Engineer: How does a nanobody grip a surface where greasy helix side chains lie among acids, lysines and arginines? It has to cover the nonpolar part without leaving charged groups stranded. The target is a nuclear transport factor 2 family protein from Bacteroidota.

Target sequence: MTTLKENVHTLNNLIISHDTLKAMELFYAHDVQMQENEDSPRQGKEACIEHEKMILDLFDLDYILIDQAINEAGNVVFSEWEMNFTNKETGKSSKRIQVSVQHWHEGLIESEKFYYNRSPKKM

Starting nanobody: QVQLVESGGGLVQAGGSLKVSCAASGRSFSSAFMAWFRQAPGKEREFVSGISRSGRTFYADSVKGRFTISRDNTKNTVSLQMDSLKPEDTAVYYCAAVNPDDLFDLTASEFDYWGQGTQVTVSS

Folding the sequences together gives this model.
């Protein structure tokens, strides 16, 4: 009964409200594949949630939805997010703009790929 | 800026223990986020454990409770104590480093400096 558009609305609200673990529990398929750029994909809902827990331990994250396109016929969602990271140890904040491409099946995300530019790095 | 050299790899029986170490040279070791990754034959490099400049520790789920990461900023070393080893822990173990200001994830692509690796082989 729940439409793709309704599910995406619920998902967006959870992310904006800093509840990404709940969003993943509700909407990731058991066999979901999550990929950052051209890195090797992370396979499985449990692995993705455990990774997110480590990230949340390292950072405070704040998400702002910039734009979103929903292809209901293809069950594909394109979302442009601004992510604001605050490193809990250093207190420093930084920003990343990324696009998420999600393929949905029967109310669940079966794959999600993130696209973004990495910041220049120094040691 | 940073050179990393691993040591301590070897062959060990399942259930045994091994300690790998990473010596760092160059500046900024004490301010770096340090990590261990591993790569099994035919597989991609995967995160094993990390330690922040203040000593906060992070572990992949597959190694929690068995592996302990530590750092010694006076000796510029990071170590990984590996207990209760299993054949699936067999891999080349790599030491990696990144400036924490540039860290946004715990994936290999986020780390700028890498050692050459040390082989750990766990026999059944």
């Amino acid at each position: 009964m729940t439409t793709l558009k309704e599910n995406v609305h619920t998902l967006n609200n959870l992310i904006i409200s800093h509840d990404t673990l709940k969003a993943m529990e509700l909407f990731y398929a058991h066999d979901v594949q999550m990929q950052e750029n051209e890195d090797s994909p992370r396979q499985g809902k449990e692995a993705c949630i455990e990774h997110e827990k480590m990230i949340l331990d390292l950072f405070d994250l704040d998400y702002i939805l910039i734009d979103q396109a929903i292809n209901e016929a293809g069950n594909v969602v394109f979302s442009e997010w601004e992510m604001n990271f605050t490193n809990k140890e250093t207190g420093k904040s930084s920003k990343r703009i990324q696009v998420s491409v999600q393929h949905w099946h029967e109310g669940l995300i079966e794959s999600e790929k993130f696209y973004y530019n990495r910041s220049p790095k120094k040691m | 800026q940073v050179q990393l050299v691993e040591s301590g790899g070897g062959l060990v029986q399942a259930g045994g223990s091994l300690k790998v170490s990473c010596a760092a040279s160059g500046r900024s070791f004490s301010s770096a986020f340090m990590a261990w990754f591993r790569q099994a034959p035919g597989k991609e490099r995967e995160f094993v454990s990390g330690i922040s400049r203040s000593g906060r520790t992070f572990y992949a789920d597959s190694v929690k409770g068995r592996f302990t990461i530590s750092r010694d900023n006076t000796k510029n070393t990071v170590s990984l104590q590996m207990d209760s080893l299993k054949p699936e822990d067999t891999a080349v173990y790599y030491c990696a480093a990144v400036n924490p200001d540039d860290l946004f994830d715990l994936t290999a692509s986020e780390f700028d400096y890498w050692g050459q690796g040390t082989q750990v082989t766990v026999s059944s």

Analyst: All the structures and binding effects here are computed, and none is measured. Numbering runs sequentially along each chain, with no antibody scheme.

Engineer: Explain what S54N, in CDR2, does to binding.

Analyst: It leaves predicted binding about unchanged. Serine and asparagine both lie against the target's loop residue E89 and hydrogen bond to it, so the larger amide seems to add nothing. The starting sequence remains the working design.

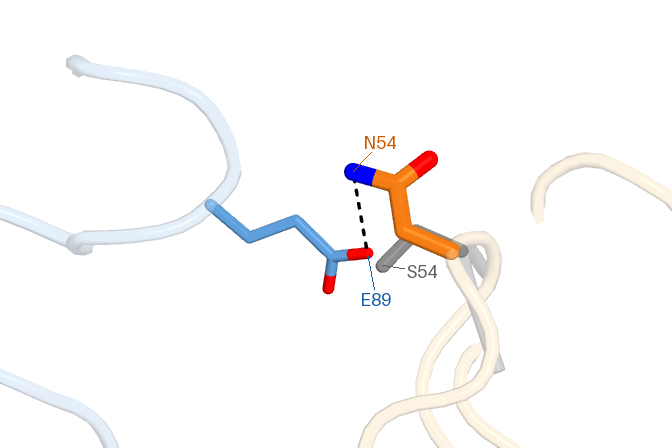
S54N beside target E89, with the old side chain gray, the new one orange and the target blue. In every panel, a dashed line is a polar contact in that particular model; the description keeps to bonds found in a majority of the models.

Engineer: Say what F58Y/N99D does to the interaction.

Analyst: It tightens the predicted interaction, and both mutations enter the working design. In CDR2, F58 rests against target D57 and L58. Tyrosine keeps those contacts, reaches M54 and hydrogen bonds to D57, which suits a helix that mixes greasy and acidic residues. In CDR3, position 99 goes from no steady contact to grazing target K122. Binder T107 gains a hydrogen bond to D39, though binder D101 loses its salt bridge with K92. Tyrosine is the likelier contributor, but it isn't tested alone.

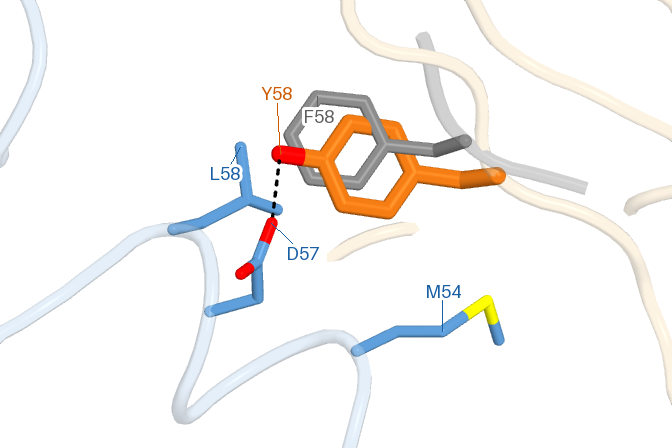
F58Y with target M54, D57 and L58.

Engineer: Is L103F/T107R harmful or helpful?

Analyst: Neither, apparently, in the predictions, so it isn't kept. Both positions are in CDR3. Phenylalanine adds target F59 to leucine's contact with L58, and arginine swaps threonine's hydrogen bond to target D39 for a salt bridge while reaching E36. However, binder E110 loses its salt bridges with R96 and R118, so gains and losses may cancel.

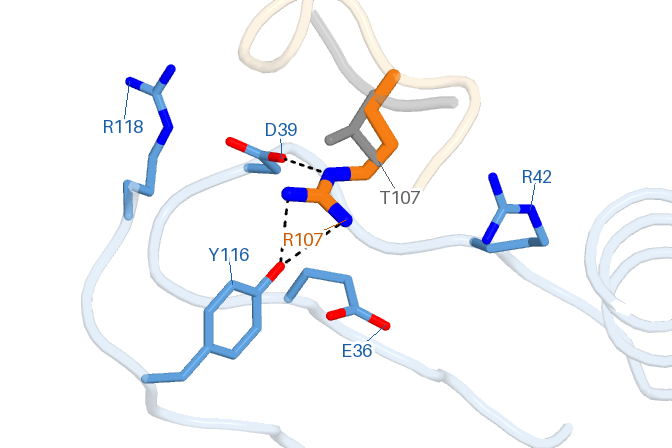
T107R with target E36, D39, R42 and R118.

Engineer: Does T107I/A108P weaken or strengthen binding?

Analyst: It strengthens predicted binding, and the pair joins the working design. Isoleucine gives up threonine's hydrogen bond but lies against both target E36 and D39. Proline just brushes D39, where alanine has no steady contact, and the backbone of binder S109 gains a hydrogen bond to that acid. Proline may steady this stretch of CDR3, though the two mutations' effects can't be separated.

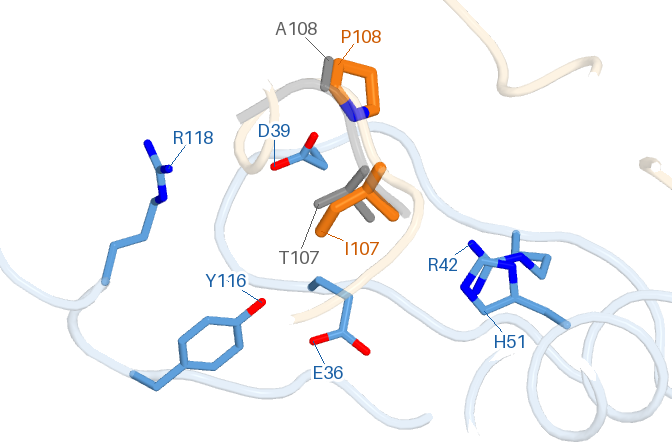
T107I/A108P with target E36, D39, H51 and R118.

Engineer: Explain what D101A/L106M does to binding.

Analyst: It greatly impairs predicted binding and is dropped. Binder D101 hydrogen bonds to target T90 and leans on K92, whereas alanine only skims S94. Binder L106 covers target M54 and L58, but methionine keeps only M54. Hydrogen bonds from binder Y58 to D57 and from P100 to N87 also go. CDR3 loses both polar and greasy contacts, and either loss could be responsible.

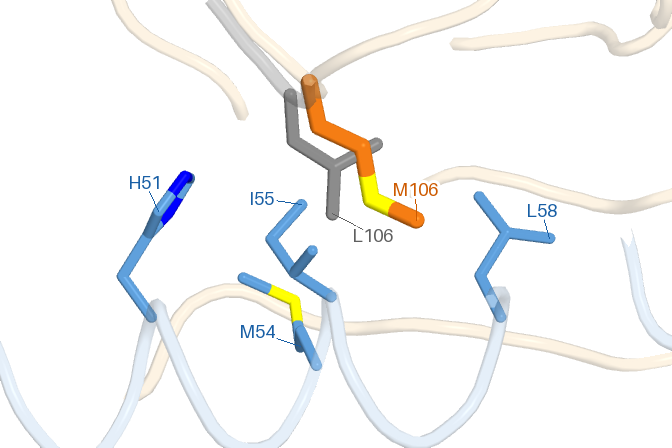
L106M with target H51, M54, I55 and L58.

Engineer: Say what S52R/Y59D, in CDR2, does to the interaction.

Analyst: It loosens the modelled interaction, so the working design stands. Serine hydrogen bonds to target E89. Arginine loses that bond and stretches to a salt bridge with D57, while binder R53 loses contact with E89. Position 59 only grazes target M54 with either side chain. Perhaps a short hydroxyl fits position 52 better than a long cation, but the added aspartate could also contribute.

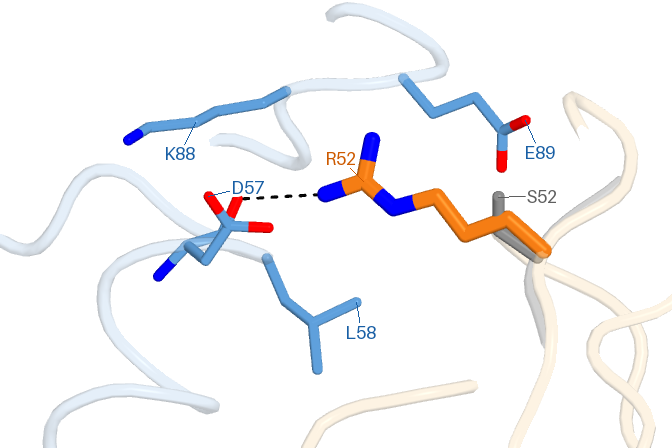
S52R with target D57, L58 and E89.

Engineer: Is F33M/P108L harmful or helpful?

Analyst: Very harmful, by prediction, and neither is kept. F33 in CDR1 sits against target L58, while methionine finds no steady partner. Leucine at 108 meets target I55 as the binder shifts its pose, and D39 loses both its contact with binder I107 and its bond to the S109 backbone. Losing the aromatic ring or the proline's constraint could explain the shift.

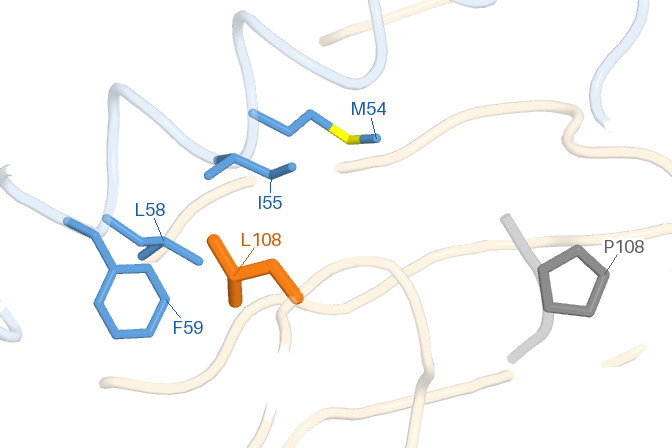
P108L with target M54, I55, L58 and F59, the old binder laid onto the new pose.

Engineer: Does S52T weaken or strengthen binding?

Analyst: It strengthens computed binding and goes into the working design. Threonine retains serine's hydrogen bond to target E89 and, with its extra methyl, also nestles against that residue. In CDR3, L103 now reaches target F59 and L106 reaches I55. This mutation comes alone, so the gain is its own, probably through a snugger fit that preserves the hydroxyl.

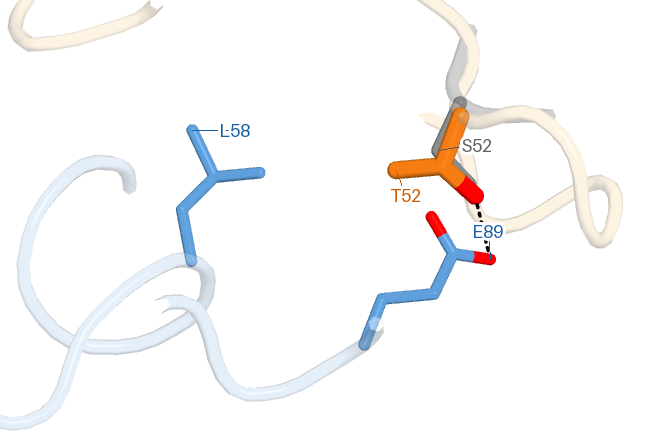
S52T with target L58 and E89.

Engineer: Explain what R56K/P108F does to binding.

Analyst: It sharply impairs predicted binding and isn't adopted. Lysine in CDR2 keeps arginine's salt bridge with target D57. Phenylalanine replaces proline's light touch on D39 with contacts to target E36, R96 and Y116, and the pose moves. New salt bridges form, but binder T52 loses its bond to E89 and L103 leaves L58. Both bulky replacements at 108 accompany a shifted pose, which casts suspicion on that position, though neither comes alone.

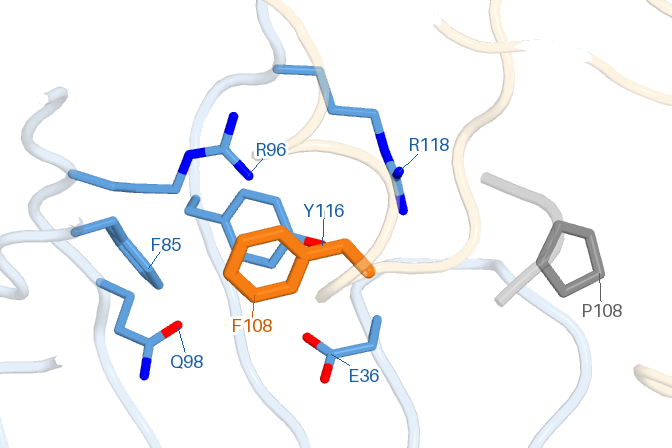
P108F with target E36, R96, Y116 and R118, the old binder laid onto the new pose.

Engineer: Say what Y59N does to the interaction.

Analyst: Nothing notable; the modelled interaction holds, and the working design keeps tyrosine. Either side chain makes only glancing contact with target M54, so the ring appears to contribute little.

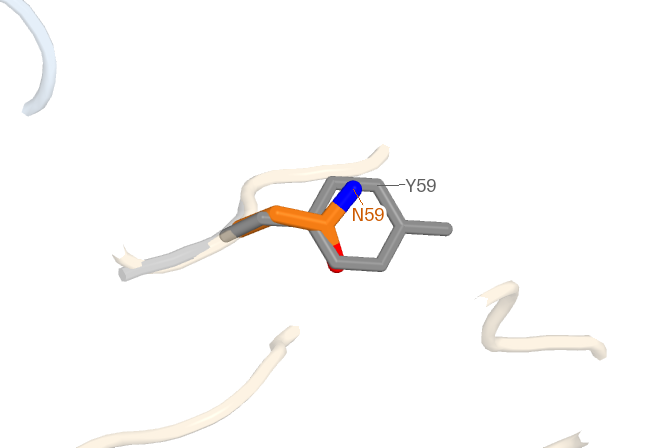
Y59N, with no target residue near enough to be drawn.

Engineer: Is R53G/S109T harmful or helpful?

Analyst: Neither, as far as the predictions show, so nothing changes. Glycine in CDR2 gives up most of arginine's contact with target E89. Threonine in CDR3 preserves serine's hydrogen bonds to target D39 and R118 and sits closer against D39. Either both mutations are tolerated or they offset each other.

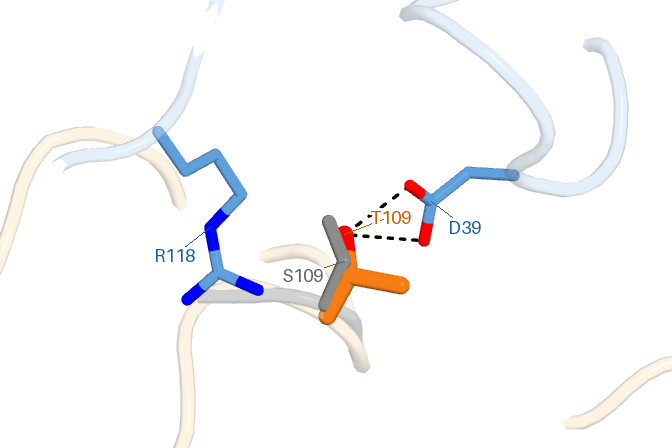
S109T with target D39 and R118.

Engineer: Does T52V/I107P weaken or strengthen binding?

Analyst: It weakens predicted binding a great deal and is discarded. Valine has threonine's shape and still touches target E89, but cannot hydrogen bond to it. Proline at 107 loses isoleucine's close fit against target E36 and D39, and the binder's S109 backbone lets go of D39. The missing hydroxyl and a distorted CDR3 are both plausible causes.

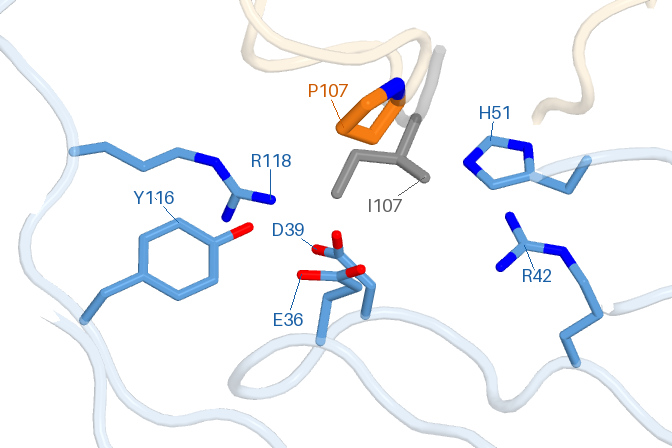
I107P with target E36, D39, H51 and R118.

Engineer: Explain what R56Y/S109K does to binding.

Analyst: It severely impairs computed binding, so the working design stays. Tyrosine forfeits arginine's salt bridge with target D57 and finds no steady contact. Lysine forms a salt bridge with target D39, but loses serine's hydrogen bonds and brings a positive charge close to R118. A small hydroxyl probably suits a spot between opposite charges better, although the loss at 56 may matter as much.

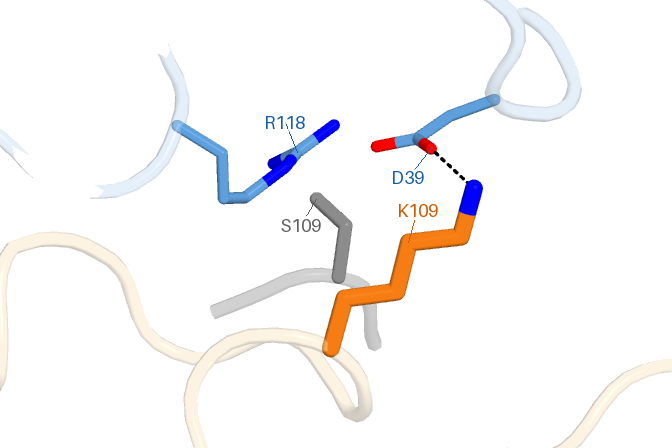
S109K with target D39 and R118.

Engineer: Say what D101G/E110D, in CDR3, does to the interaction.

Analyst: It loosens the predicted interaction and isn't carried forward. Glycine trades aspartate's contact with target K92 for a backbone hydrogen bond to S94. At 110, the shorter acid keeps glutamate's salt bridges with target R96 and R118 but loses the backbone bond to R118. Both variants that remove D101 fare worse, hinting that it matters, though each has another mutation.

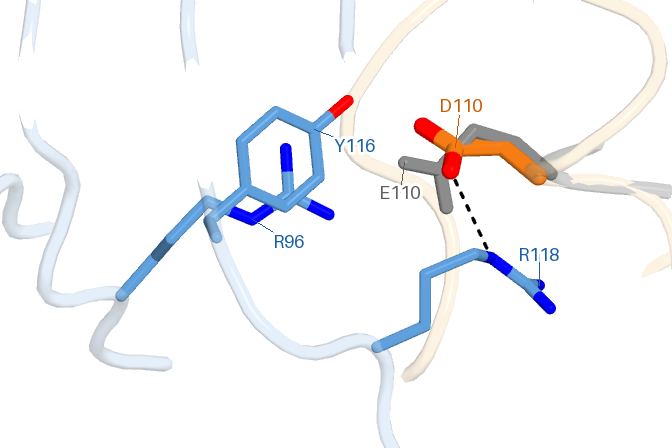
E110D with target R96, Y116 and R118.

Engineer: Is F104Q harmful or helpful?

Analyst: Neither, apparently; predicted binding is similar, and phenylalanine stays. Its ring extends from CDR3 against target F85, S94 and R96. Glutamine still touches F85 and hydrogen bonds to S94, R96 and R118, while binder L103 loses L58 and binder D112 loses its salt bridge with R118. This partly polar patch seems to accept either a ring or an amide.

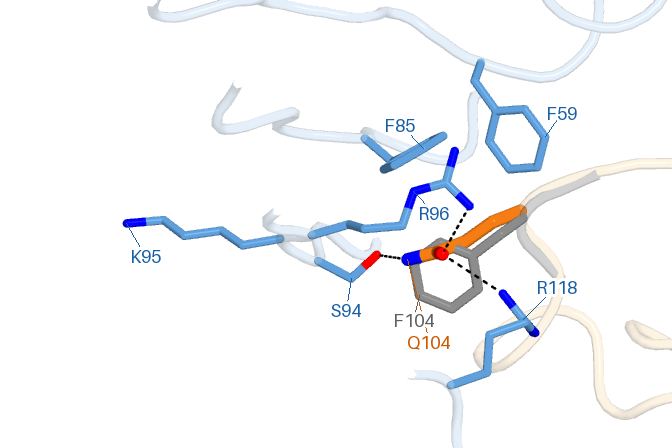
F104Q with target F85, S94, R96 and R118.

Engineer: Does D105I/Y113F, in CDR3, weaken or strengthen binding?

Analyst: It weakens modelled binding heavily and is set aside. Aspartate hydrogen bonds to target H51, despite lying near the like charge of E36. Isoleucine presses against E36 and I55 and bonds to H51 only through its backbone, while binder E110 loses its salt bridge with R96. Position 113 has no steady target contact either way, so a greasy group in the polar spot at 105 is the likelier cause.

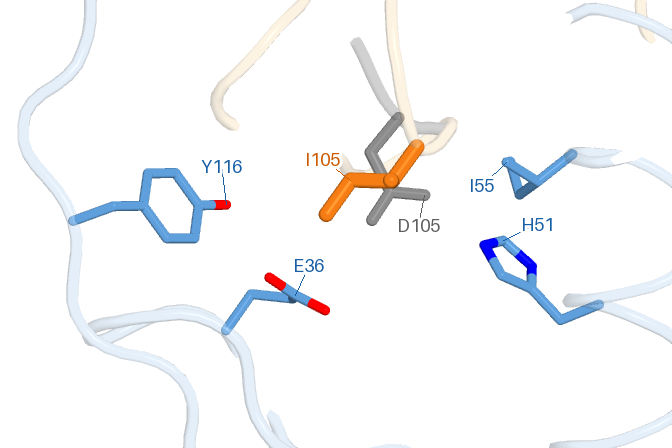
D105I with target E36, H51, I55 and Y116.

Engineer: Explain what D105N does to binding.

Analyst: It leaves predicted binding essentially unchanged, so aspartate stays. Asparagine keeps the bond to target H51 and replaces the charge repulsion with a hydrogen bond to E36. The contacts don't explain why that brings no gain. Together with the isoleucine variant, it suggests that this position needs polarity more than charge.

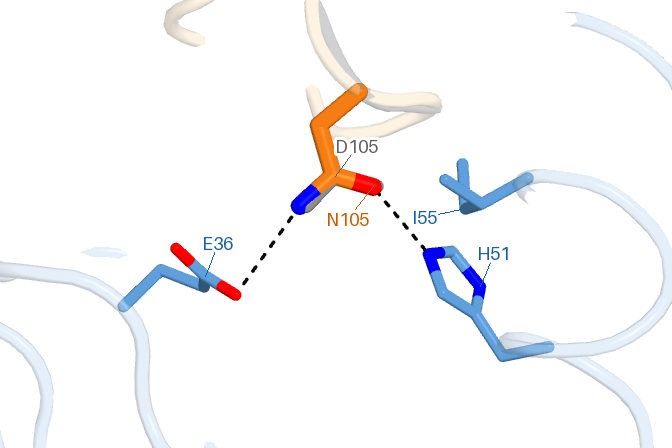
D105N with target E36, H51 and I55.

Engineer: Which design comes out best overall?

Analyst: The one carrying S52T/F58Y/N99D/T107I/A108P. It is predicted to bind far better than the start, with a confidently modelled interface.

Its sequence is: QVQLVESGGGLVQAGGSLKVSCAASGRSFSSAFMAWFRQAPGKEREFVSGITRSGRTYYADSVKGRFTISRDNTKNTVSLQMDSLKPEDTAVYYCAAVDPDDLFDLIPSEFDYWGQGTQVTVSS

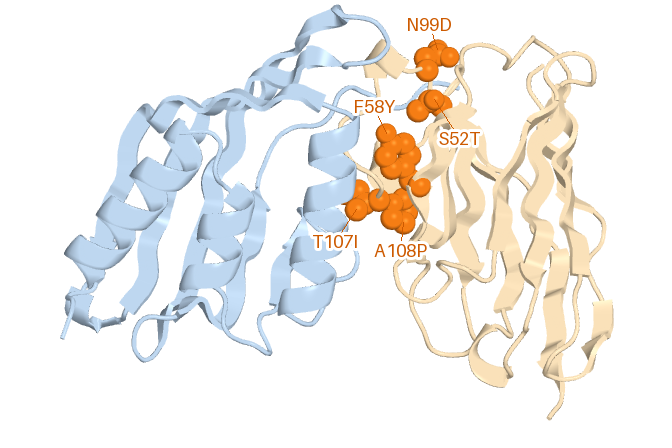
The final complex, with the target pale blue, the binder pale orange and the side chains that differ from the start as orange spheres.

Engineer: What does this target want from a binder?

Analyst: The predictions favor nonpolar cover over target M54, I55, L58 and F59, supplied by binder F47, Y58, L103 and L106, with the Y58 hydroxyl bonding to D57. Around that patch they favor well-fitted polar groups. Threonine at binder 52, facing E89, has the clearest support. The best design also has a positive residue at 56 for D57, a small hydroxyl at 109 between D39 and R118, and glutamate at 110 for R96 and R118. Binder 105 appears to want a small polar side chain toward H51, and I107 with P108 suits the region by E36 and D39. Positions 54, 59 and 104 each tolerate an amide.

The predictions argue against losing the hydroxyl at 52, bulk at 108, proline at 107, lysine at 109, a greasy residue at 105, and stripping away F33 or D101. Those warnings come from paired mutations, so the blame is uncertain. An added salt bridge is no guarantee of better predicted binding when the surrounding contacts give way.